# Designing a minibinder against MprA

The target is the response regulator MprA from Rosistilla, possibly just one domain of the protein.

Target sequence: MKLTKPNLLITDDDRAFRETLRSVLDRFDFEMYLAEDGEEALEIISRHQVHLALFDVHMPRLSGLEALTRMRASGLSLPCILMSAALDEAICDAASKLEDVSVIPKPLKIREISSVVTHLLAKRYGWQAESPAVDRPE

Starting binder, 71 residues: DDIIDRFRALASFFYFDDEEEEEILKKEQKKLFKKAGFSDEEFDEIFDKFEEYIENGEAEEFLEYLKKKLQ

This is the structural model for those sequences.
């Protein structure tokens, strides 16, 4: 069975950022969960099927990199995107040691985040975005 | 309110480096403003000001303009 409606998780402690990113990605046919910290994100993943998770690196209590590390240690292998306003070599090095992890700097370029999301979903699940110009009137 | 916070997030966390990306953001934000009761003309005016202020590096000045406009 092919994946037709991916379930995404967006984790960031800034409510306006979470909701804005959701609205930008809403042009794809995704189901989206929102979390405000890494512990809530892990709880959502434990209770729901999540196909792709987006994490801000810099969150209180449990950073995105720490949450991702815990996910991998527990055997969860879903693709992840780390987002960072303070991207450095240490974060990139840590992420490069993990499978199916991409790192994107903030501020986000809409084309870049969309491309990375669709690429990871295609790579892992064979999912393809529908062409909105063909199937949807204005 | 949610409108002011949304523009703060756009100015702080999203990048406007070409017209295509800006149009994607504008289209999605216009849908949200319409649901909140704004006309297309009201949204276009606000977004044009947003672009102008951001181009000049004046994000905080835009937020002050927006607060006054929404009073």
């Amino acid at each position: 069975m092919k994946l037709t409606k991916p379930n995404l998780l967006i984790t960031d402690d800034d409510r306006a950022f979470r909701e804005t990113l959701r609205s930008v990605l809403d042009r794809f046919d995704f189901e989206m969960y929102l979390a405000e910290d890494g512990e809530e994100a892990l709880e959502i993943i434990s209770r729901h099927q999540v196909h792709l998770a987006l994490f801000d690196v810099h969150m209180p209590r449990l950073s995105g990199l720490e949450a991702l590390t815990r996910m991998r240690a527990s055997g969860l292998s879903l693709p992840c995107i780390l987002m960072s306003a303070a991207l450095d070599e240490a974060i990139c090095d840590a992420a490069s040691k993990l499978e199916d992890v991409s790192v994107i700097p903030k501020p986000l370029k809409i084309r870049e985040i969309s491309s990375v999301v669709t690429h990871l979903l295609a790579k892992r699940y064979g999912w393809q975005a529908e062409s909105p110009a063909v199937d949807r009137p204005e | 309110d949610d409108i002011i916070d949304r523009f703060r997030a756009l100015a702080s966390f999203f990048y406007f480096d070409d017209e295509e990306e800006e149009e994607i953001l504008k289209k999605e934000q216009k849908k949200l403003f319409k649901k909140a009761g704004f006309s297309d003309e009201e949204f276009d005016e606000i977004f044009d000001k947003f672009e102008e202020y951001i181009e000049n590096g004046e994000a905080e000045e835009f937020l002050e303009y927006l607060k006054k406009k929404l009073q």

The target's site combines a helical surface, including F17, T20, S23 and V24, with a mostly loop-like stretch from K106 to R111. The binder meets it with its first two helices and the loop between them. All structures and binding changes here are computed by a model, and none is measured. Each round tries two changes on the running best, initially the starting binder.

## The binder's loop and its flanking helices

Q: In round 1, is the S12H, D18N variant predicted to be a poorer binder than the running best?

A: No, it comes out about equivalent and is not kept. At the end of helix 1, histidine only grazes the target's P107, as serine does. In the loop, neutral asparagine reduces a salt bridge with the target's R111 to a light touch, which suggests that this bridge is dispensable.

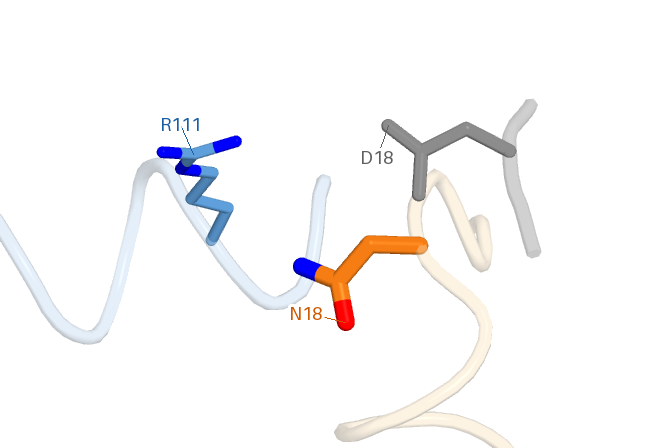
D18N beside the target's R111, with the old side chain gray, the new one orange and target residues blue. Each close-up shows one of several predicted models, with close polar atoms joined by dashes; the description keeps to bonds found in a majority of the models.

Q: In round 2, does the D2N, D18S variant bind more tightly in the model?

A: No, predicted binding is weaker. In the running best, binder D2 and D18 form salt bridges with the target's R15 and R111. The variant lacks both charges and cannot be placed reliably. Losing two bridges at once may be too much, though neither change can be blamed alone.

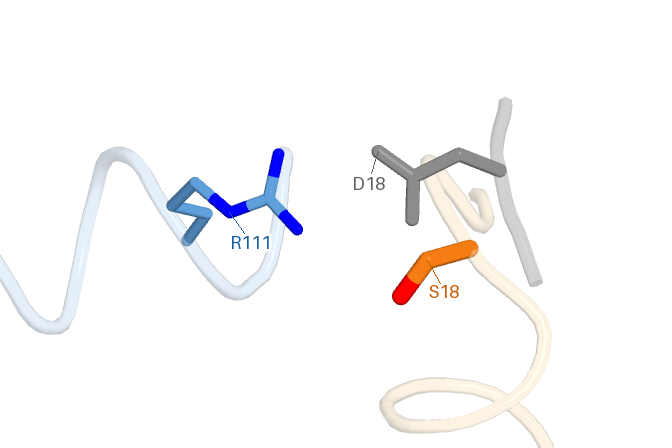
D18S with the target's R111.

Q: If the binder carries R6L and D18N in round 3, does predicted binding get stronger?

A: No, it weakens, and the pose becomes uncertain. In helix 1, R6 lies against the target's E19, pairs with its charge and hydrogen-bonds to the target's T20. Leucine can make neither polar bond. Since D18N is tolerated in round 1, R6L is the likelier cause.

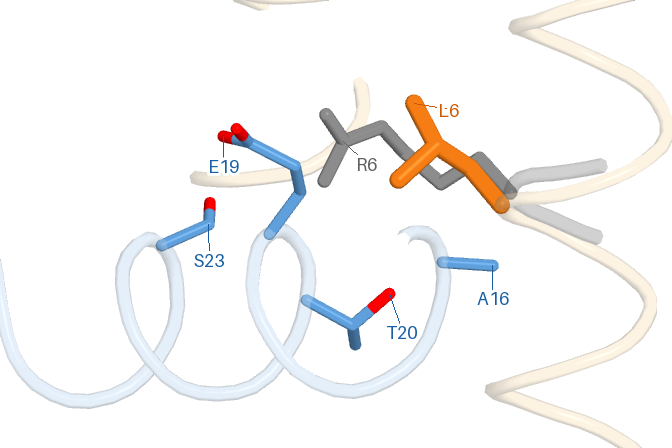
R6L with the target's A16, E19, T20 and S23.

Q: What would you expect from R6L with E21L in round 4?

A: Expect weaker binding, with no dependable pose. Binder E21, in helix 2, rests against the target's K109, I110 and R111 and hydrogen-bonds to the backbone of R111. Leucine cannot supply that bond, but with R6L also present, its own effect is unknown.

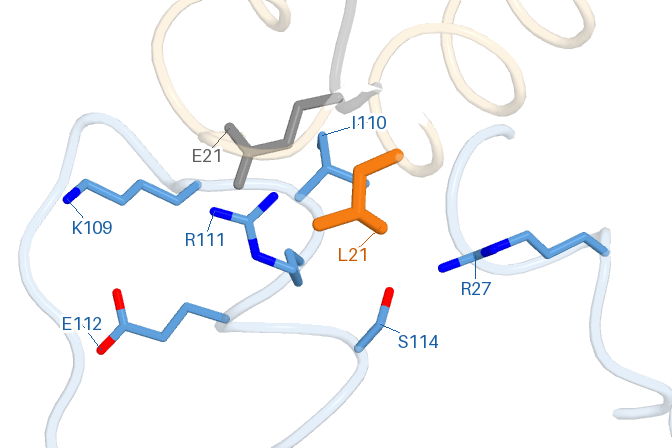
E21L, laid onto the earlier design's pose, with the target's R27, K109, I110, R111, E112 and S114.

Q: In round 5, is the F14I, Y15H variant predicted to be a poorer binder?

A: Yes, poorer, and the model settles on no clear pose. In the binder's loop, F14 covers the target's F17, T20, L21 and L108, while Y15 lies along the target's P107 and K109 and pairs its backbone with L108. Both replacements are smaller and may cover this largely hydrophobic surface less well.

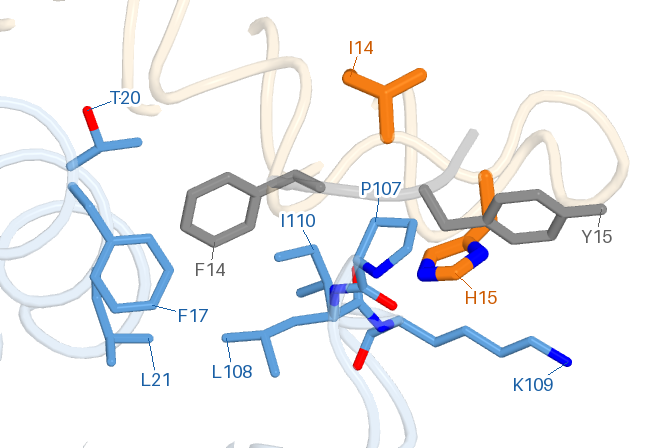
F14I and Y15H, laid onto the earlier design's pose, with the target's F17, T20, L21, P107, L108, K109 and I110.

Q: In round 6, does the R6L, E28L variant bind more tightly in the model?

A: No, computed binding is weaker and the placement unreliable. Besides losing R6, the binder swaps the helix 2 glutamate that touches the target's polar S23 for a hydrocarbon. Every pairing with R6L fares worse, pointing to the arginine as useful in the starting pose.

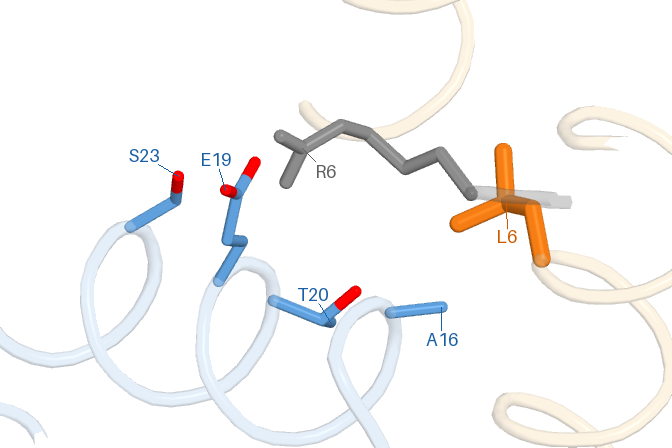
R6L near the target's A16, E19, T20 and S23.

## Helices 2 and 3 and the approach to the loop

Q: If the binder carries K34R and E55A in round 7, does predicted binding get stronger?

A: No, it stays about the same, and the starting binder remains the running best. These positions, in helices 2 and 3, make no lasting contact with the target before or after.

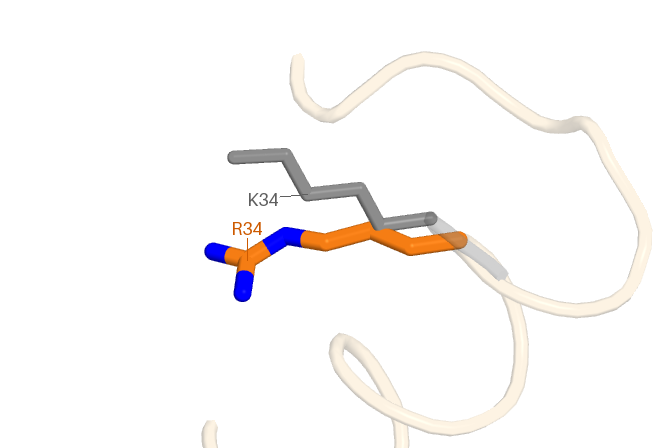
K34R, with no target residue close enough to draw.

Q: What would you expect from S12Q with I24K in round 8?

A: Expect stronger binding; this becomes the running best. Binder Q12 still only brushes the target's P107. In helix 2, I24 leans on the target's R27 and I110, whereas its replacement, lysine, hydrogen-bonds to the backbone of the target's S23. A long, polar side chain plausibly suits this edge of the site.

The binder's loop also engages the target's I110, through hydrogen bonds from Y15 and D17 to its backbone and a contact from F16, while binder R6 lets go of the target's E19. Neither change can take sole credit.

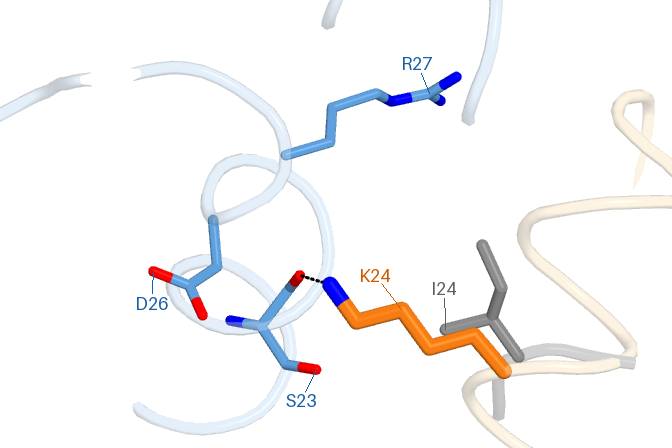
I24K, with the old binder laid onto the new pose, beside the target's S23, D26 and R27.

Q: In round 9, is the E21V, I46L variant predicted to be a poorer binder?

A: No, it is a far better one, and both changes are kept. Binder E21 by now touches the target's V24 and I110; valine keeps only I110. A small nonpolar group may suit that hydrophobic neighbor better than a charge does. Binder position 46, in helix 3, stays clear of the target, though it could act indirectly.

Other contacts shift too. Binder Q12 gains a hydrogen bond to the target's D14, and binder A9 reaches the target's F17. Binder R6 trades the target's T20 for a salt bridge with E19, and binder F13 loses its backbone bond to the target's L108.

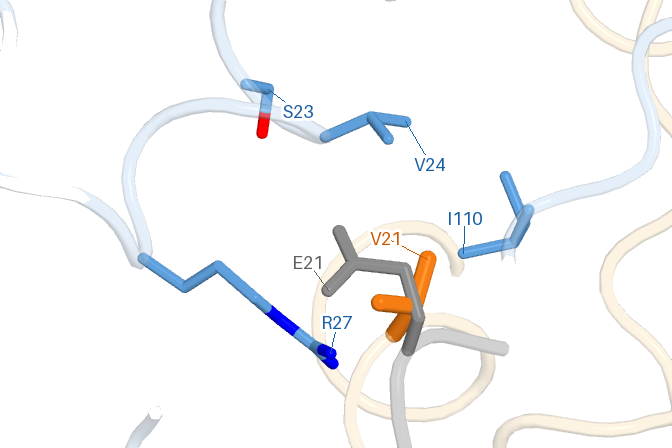
E21V with the target's S23, V24, R27 and I110.

Q: In round 10, does the D5G, L25N variant bind more tightly in the model?

A: No, predicted binding is far weaker, with no trustworthy pose. Binder D5 only skims the target's A16, but glycine can loosen a helix. Binder L25 sits against the target's V24, a hydrophobic partner ill suited to asparagine. Either could explain the drop.

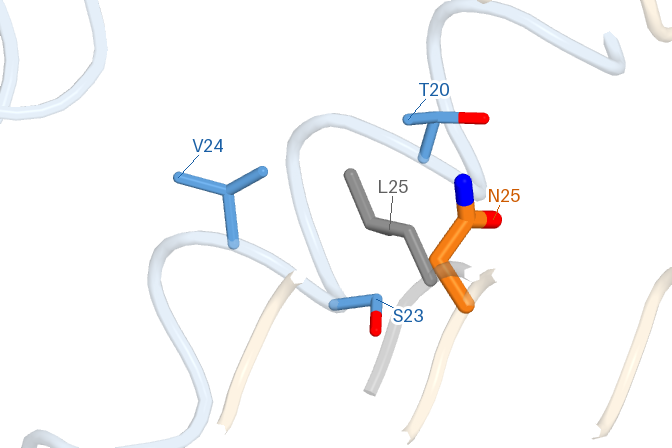
L25N with the target's T20, S23 and V24.

## Positions 12 and 24 and the binder's outer faces

Q: If the binder carries Q12S and K24V in round 11, does predicted binding get stronger?

A: No, it weakens sharply. At binder position 12, serine retains glutamine's contact with the target's F17 and backbone bond to L108, but loses hydrogen bonds to the target's D14 and K106. At position 24, valine gives up lysine's bond to the target's S23 backbone and salt bridge with D26. New contacts from binder F14 and V21 apparently do not compensate, and F14 also loses its backbone bond to the target's I110.

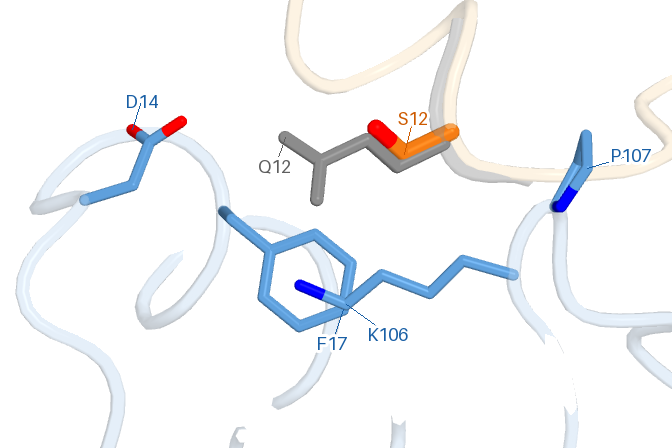
Q12S with the target's D14, F17, K106 and P107.

Q: What would you expect from K31Q with F33A in round 12?

A: Expect stronger binding, and both changes carry forward. Neither helix 2 position holds a contact with the target before or after. Binder R6 swaps its salt bridge with the target's E19 for a hydrogen bond to T20, but the contacts do not really explain the gain.

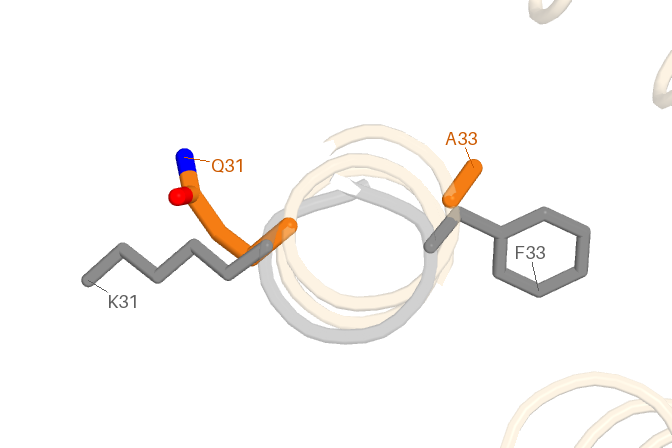
K31Q and F33A, with no target residue near enough to draw.

Q: In round 13, is the Q12L, K67R variant predicted to be a poorer binder?

A: Yes, poorer. Leucine keeps the contact with the target's F17 and the backbone bond to L108, but not the hydrogen bonds to the target's D14 and K106. A greasy side chain may sit badly beside those charged residues. Binder position 67, in helix 4, is away from the interface.

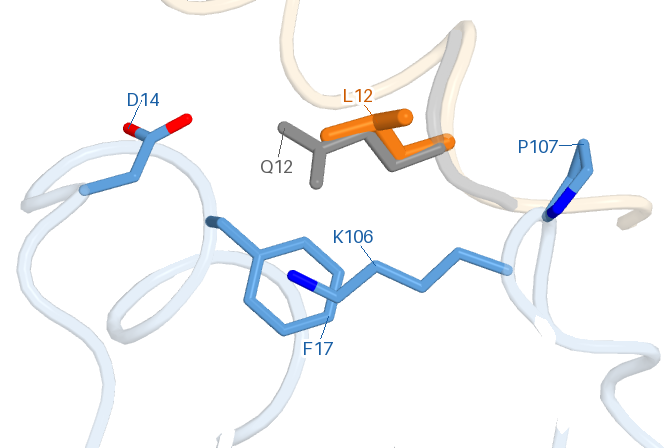
Q12L with the target's D14, F17, K106 and P107.

Q: In round 14, does the Q12S, L32I variant bind more tightly in the model?

A: No, predicted binding is essentially unchanged, and the running best stands. Serine again loses the bonds to the target's D14 and K106, while binder position 32 stays off the target. Those bonds therefore seem optional, making K24V the likelier cause of the drop in round 11, although the surrounding sequence now differs.

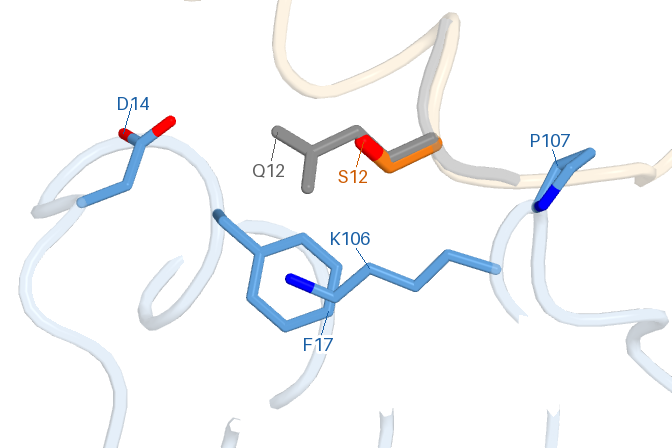
Q12S beside the target's D14, F17, K106 and P107.

Q: If the binder carries E20P and K35R in round 15, does predicted binding get stronger?

A: No, it weakens. Binder E20 has only a faint contact with the target's R27, which proline loses, and position 35 has none. Proline lacks a backbone NH and may distort the early part of helix 2. Consistent with that, binder K24 no longer rests against the target's S23.

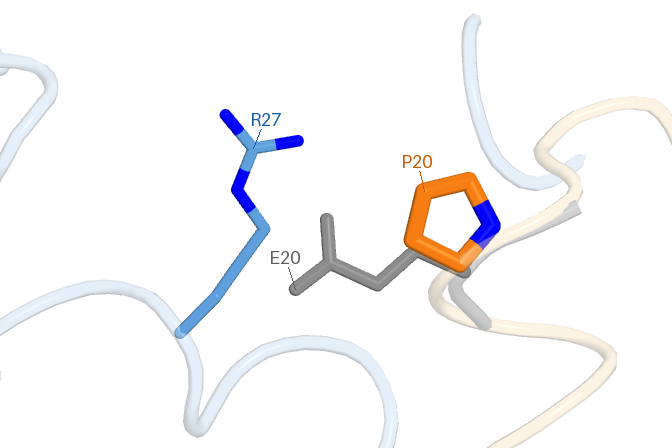
E20P with the target's R27.

Q: What would you expect from K27R with E64N in round 16?

A: Expect roughly unchanged binding, so neither is kept. These binder positions, in helices 2 and 4, stay out of steady reach of the target, and both remain polar.

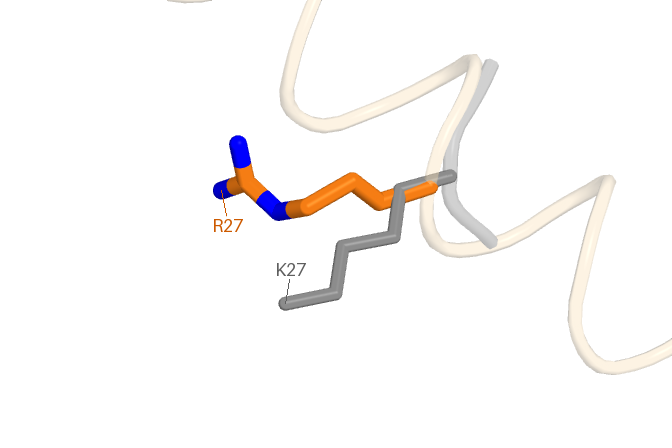
K27R, with no target residue close enough to show.

Q: In round 17, is the Q12Y, K24L variant predicted to be a poorer binder?

A: Yes, poorer. Tyrosine loses glutamine's contacts, including the backbone bond to the target's L108, and merely grazes P107. Leucine still touches the target's S23 but cannot bond to its backbone or pair with D26. Binder F13 also leaves the target's T20 and L21, so the bulky tyrosine may be displacing the loop.

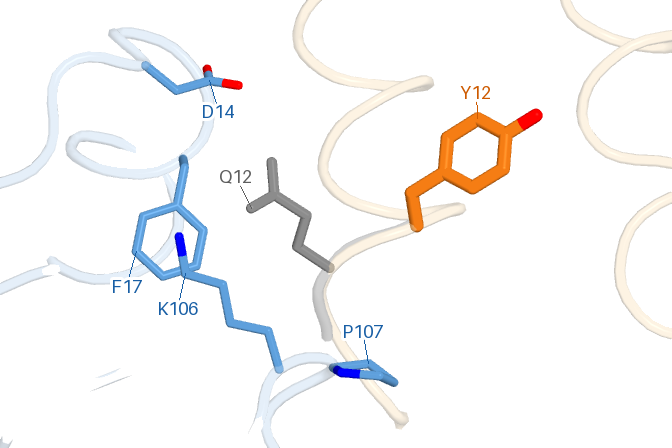
Q12Y with the target's D14, F17, K106 and P107.

## The loop along the target's L108 to R111

Q: In round 18, does the F14Q, D17V variant bind more tightly in the model?

A: No, computed binding is far weaker. Binder F14 lies against the target's K109 and pairs its backbone with L108 and I110. Glutamine touches the target's P107 to K109 but loses the I110 bond. Valine forfeits all of binder D17's contacts with the target's R111, hydrogen bonds included, and binder D18 loses its salt bridge with the target's R27. This end of the loop seems to peel away.

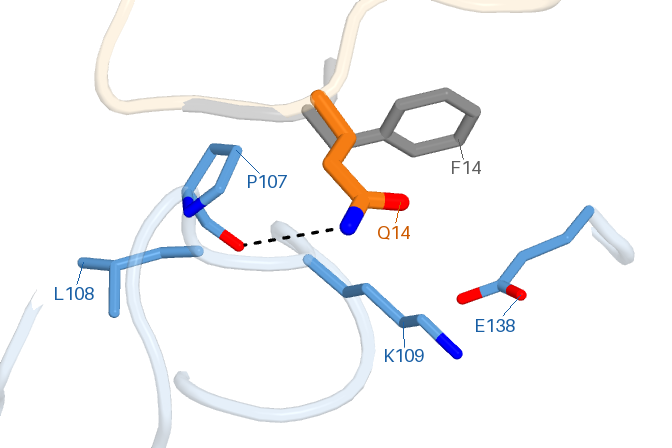
F14Q with the target's P107, L108, K109 and E138.

Q: If the binder carries F14I and E28S in round 19, does predicted binding get stronger?

A: No, it weakens. Isoleucine preserves both backbone bonds and the contact with the target's K109, and adds P107. Serine, shorter than glutamate, loses the hydrogen bond to the target's S23. Binder Y15 leaves the target's I110, and binder D17 loses a bond to the backbone of R111. Either change could be responsible.

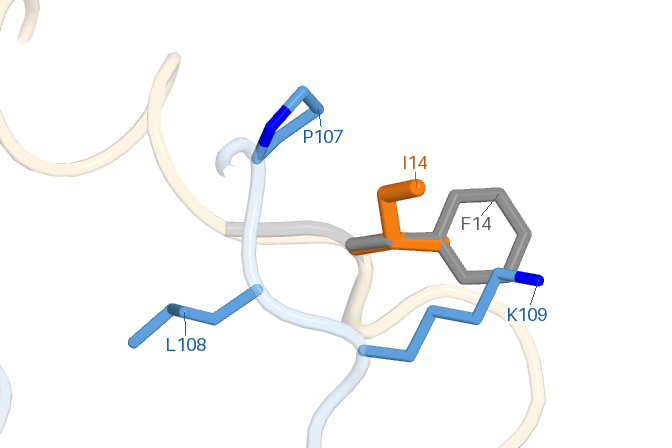
F14I with the target's P107, L108 and K109.

## The whole interface

The overall best is the round 12 design, carrying S12Q, E21V, I24K, K31Q, F33A and I46L. It is predicted to bind far better than the start, with a confidently modelled interface.

Final binder: DDIIDRFRALAQFFYFDDEEVEEKLKKEQKQLAKKAGFSDEEFDELFDKFEEYIENGEAEEFLEYLKKKLQ

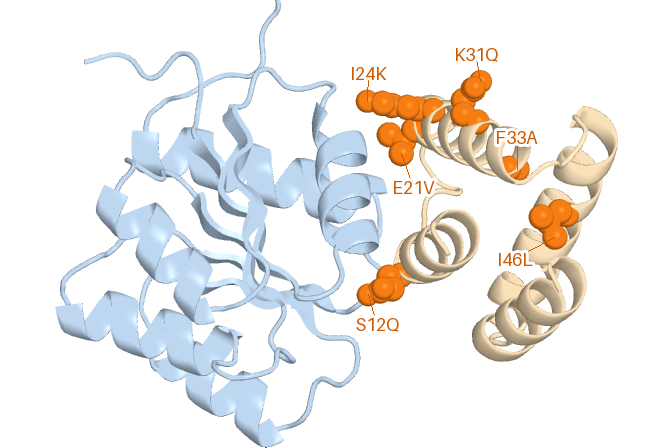
The final complex, with the target pale blue, the binder pale orange and side chains that differ from the start as orange spheres.

The predictions favor a binder that pairs its backbone with the target's L108 to R111, here through binder Q12, F14 and D17. Beside this pairing, the aromatic ring of binder F13 covers the target's F17, T20, L21, V24, L108 and I110. Nonpolar groups surround it, with binder A9 on the target's F17, V21 on I110 and L25 on V24. Phenylalanine at binder position 14 and aspartate at 17 look worth keeping, though neither is changed alone.

At the rim, the predictions favor polar side chains: lysine at binder position 24 for the target's S23 and D26, arginine at 6 near the target's E19 and T20, and, less certainly, glutamate at 28 for S23. Binder position 12 accepts glutamine or serine, while variants with leucine or tyrosine there fare worse. Since changes come in pairs, the cautions are inferences: avoid hydrophobic replacements at binder positions 6 and 24, a polar one at 25, and glycine or proline within the contacting helices.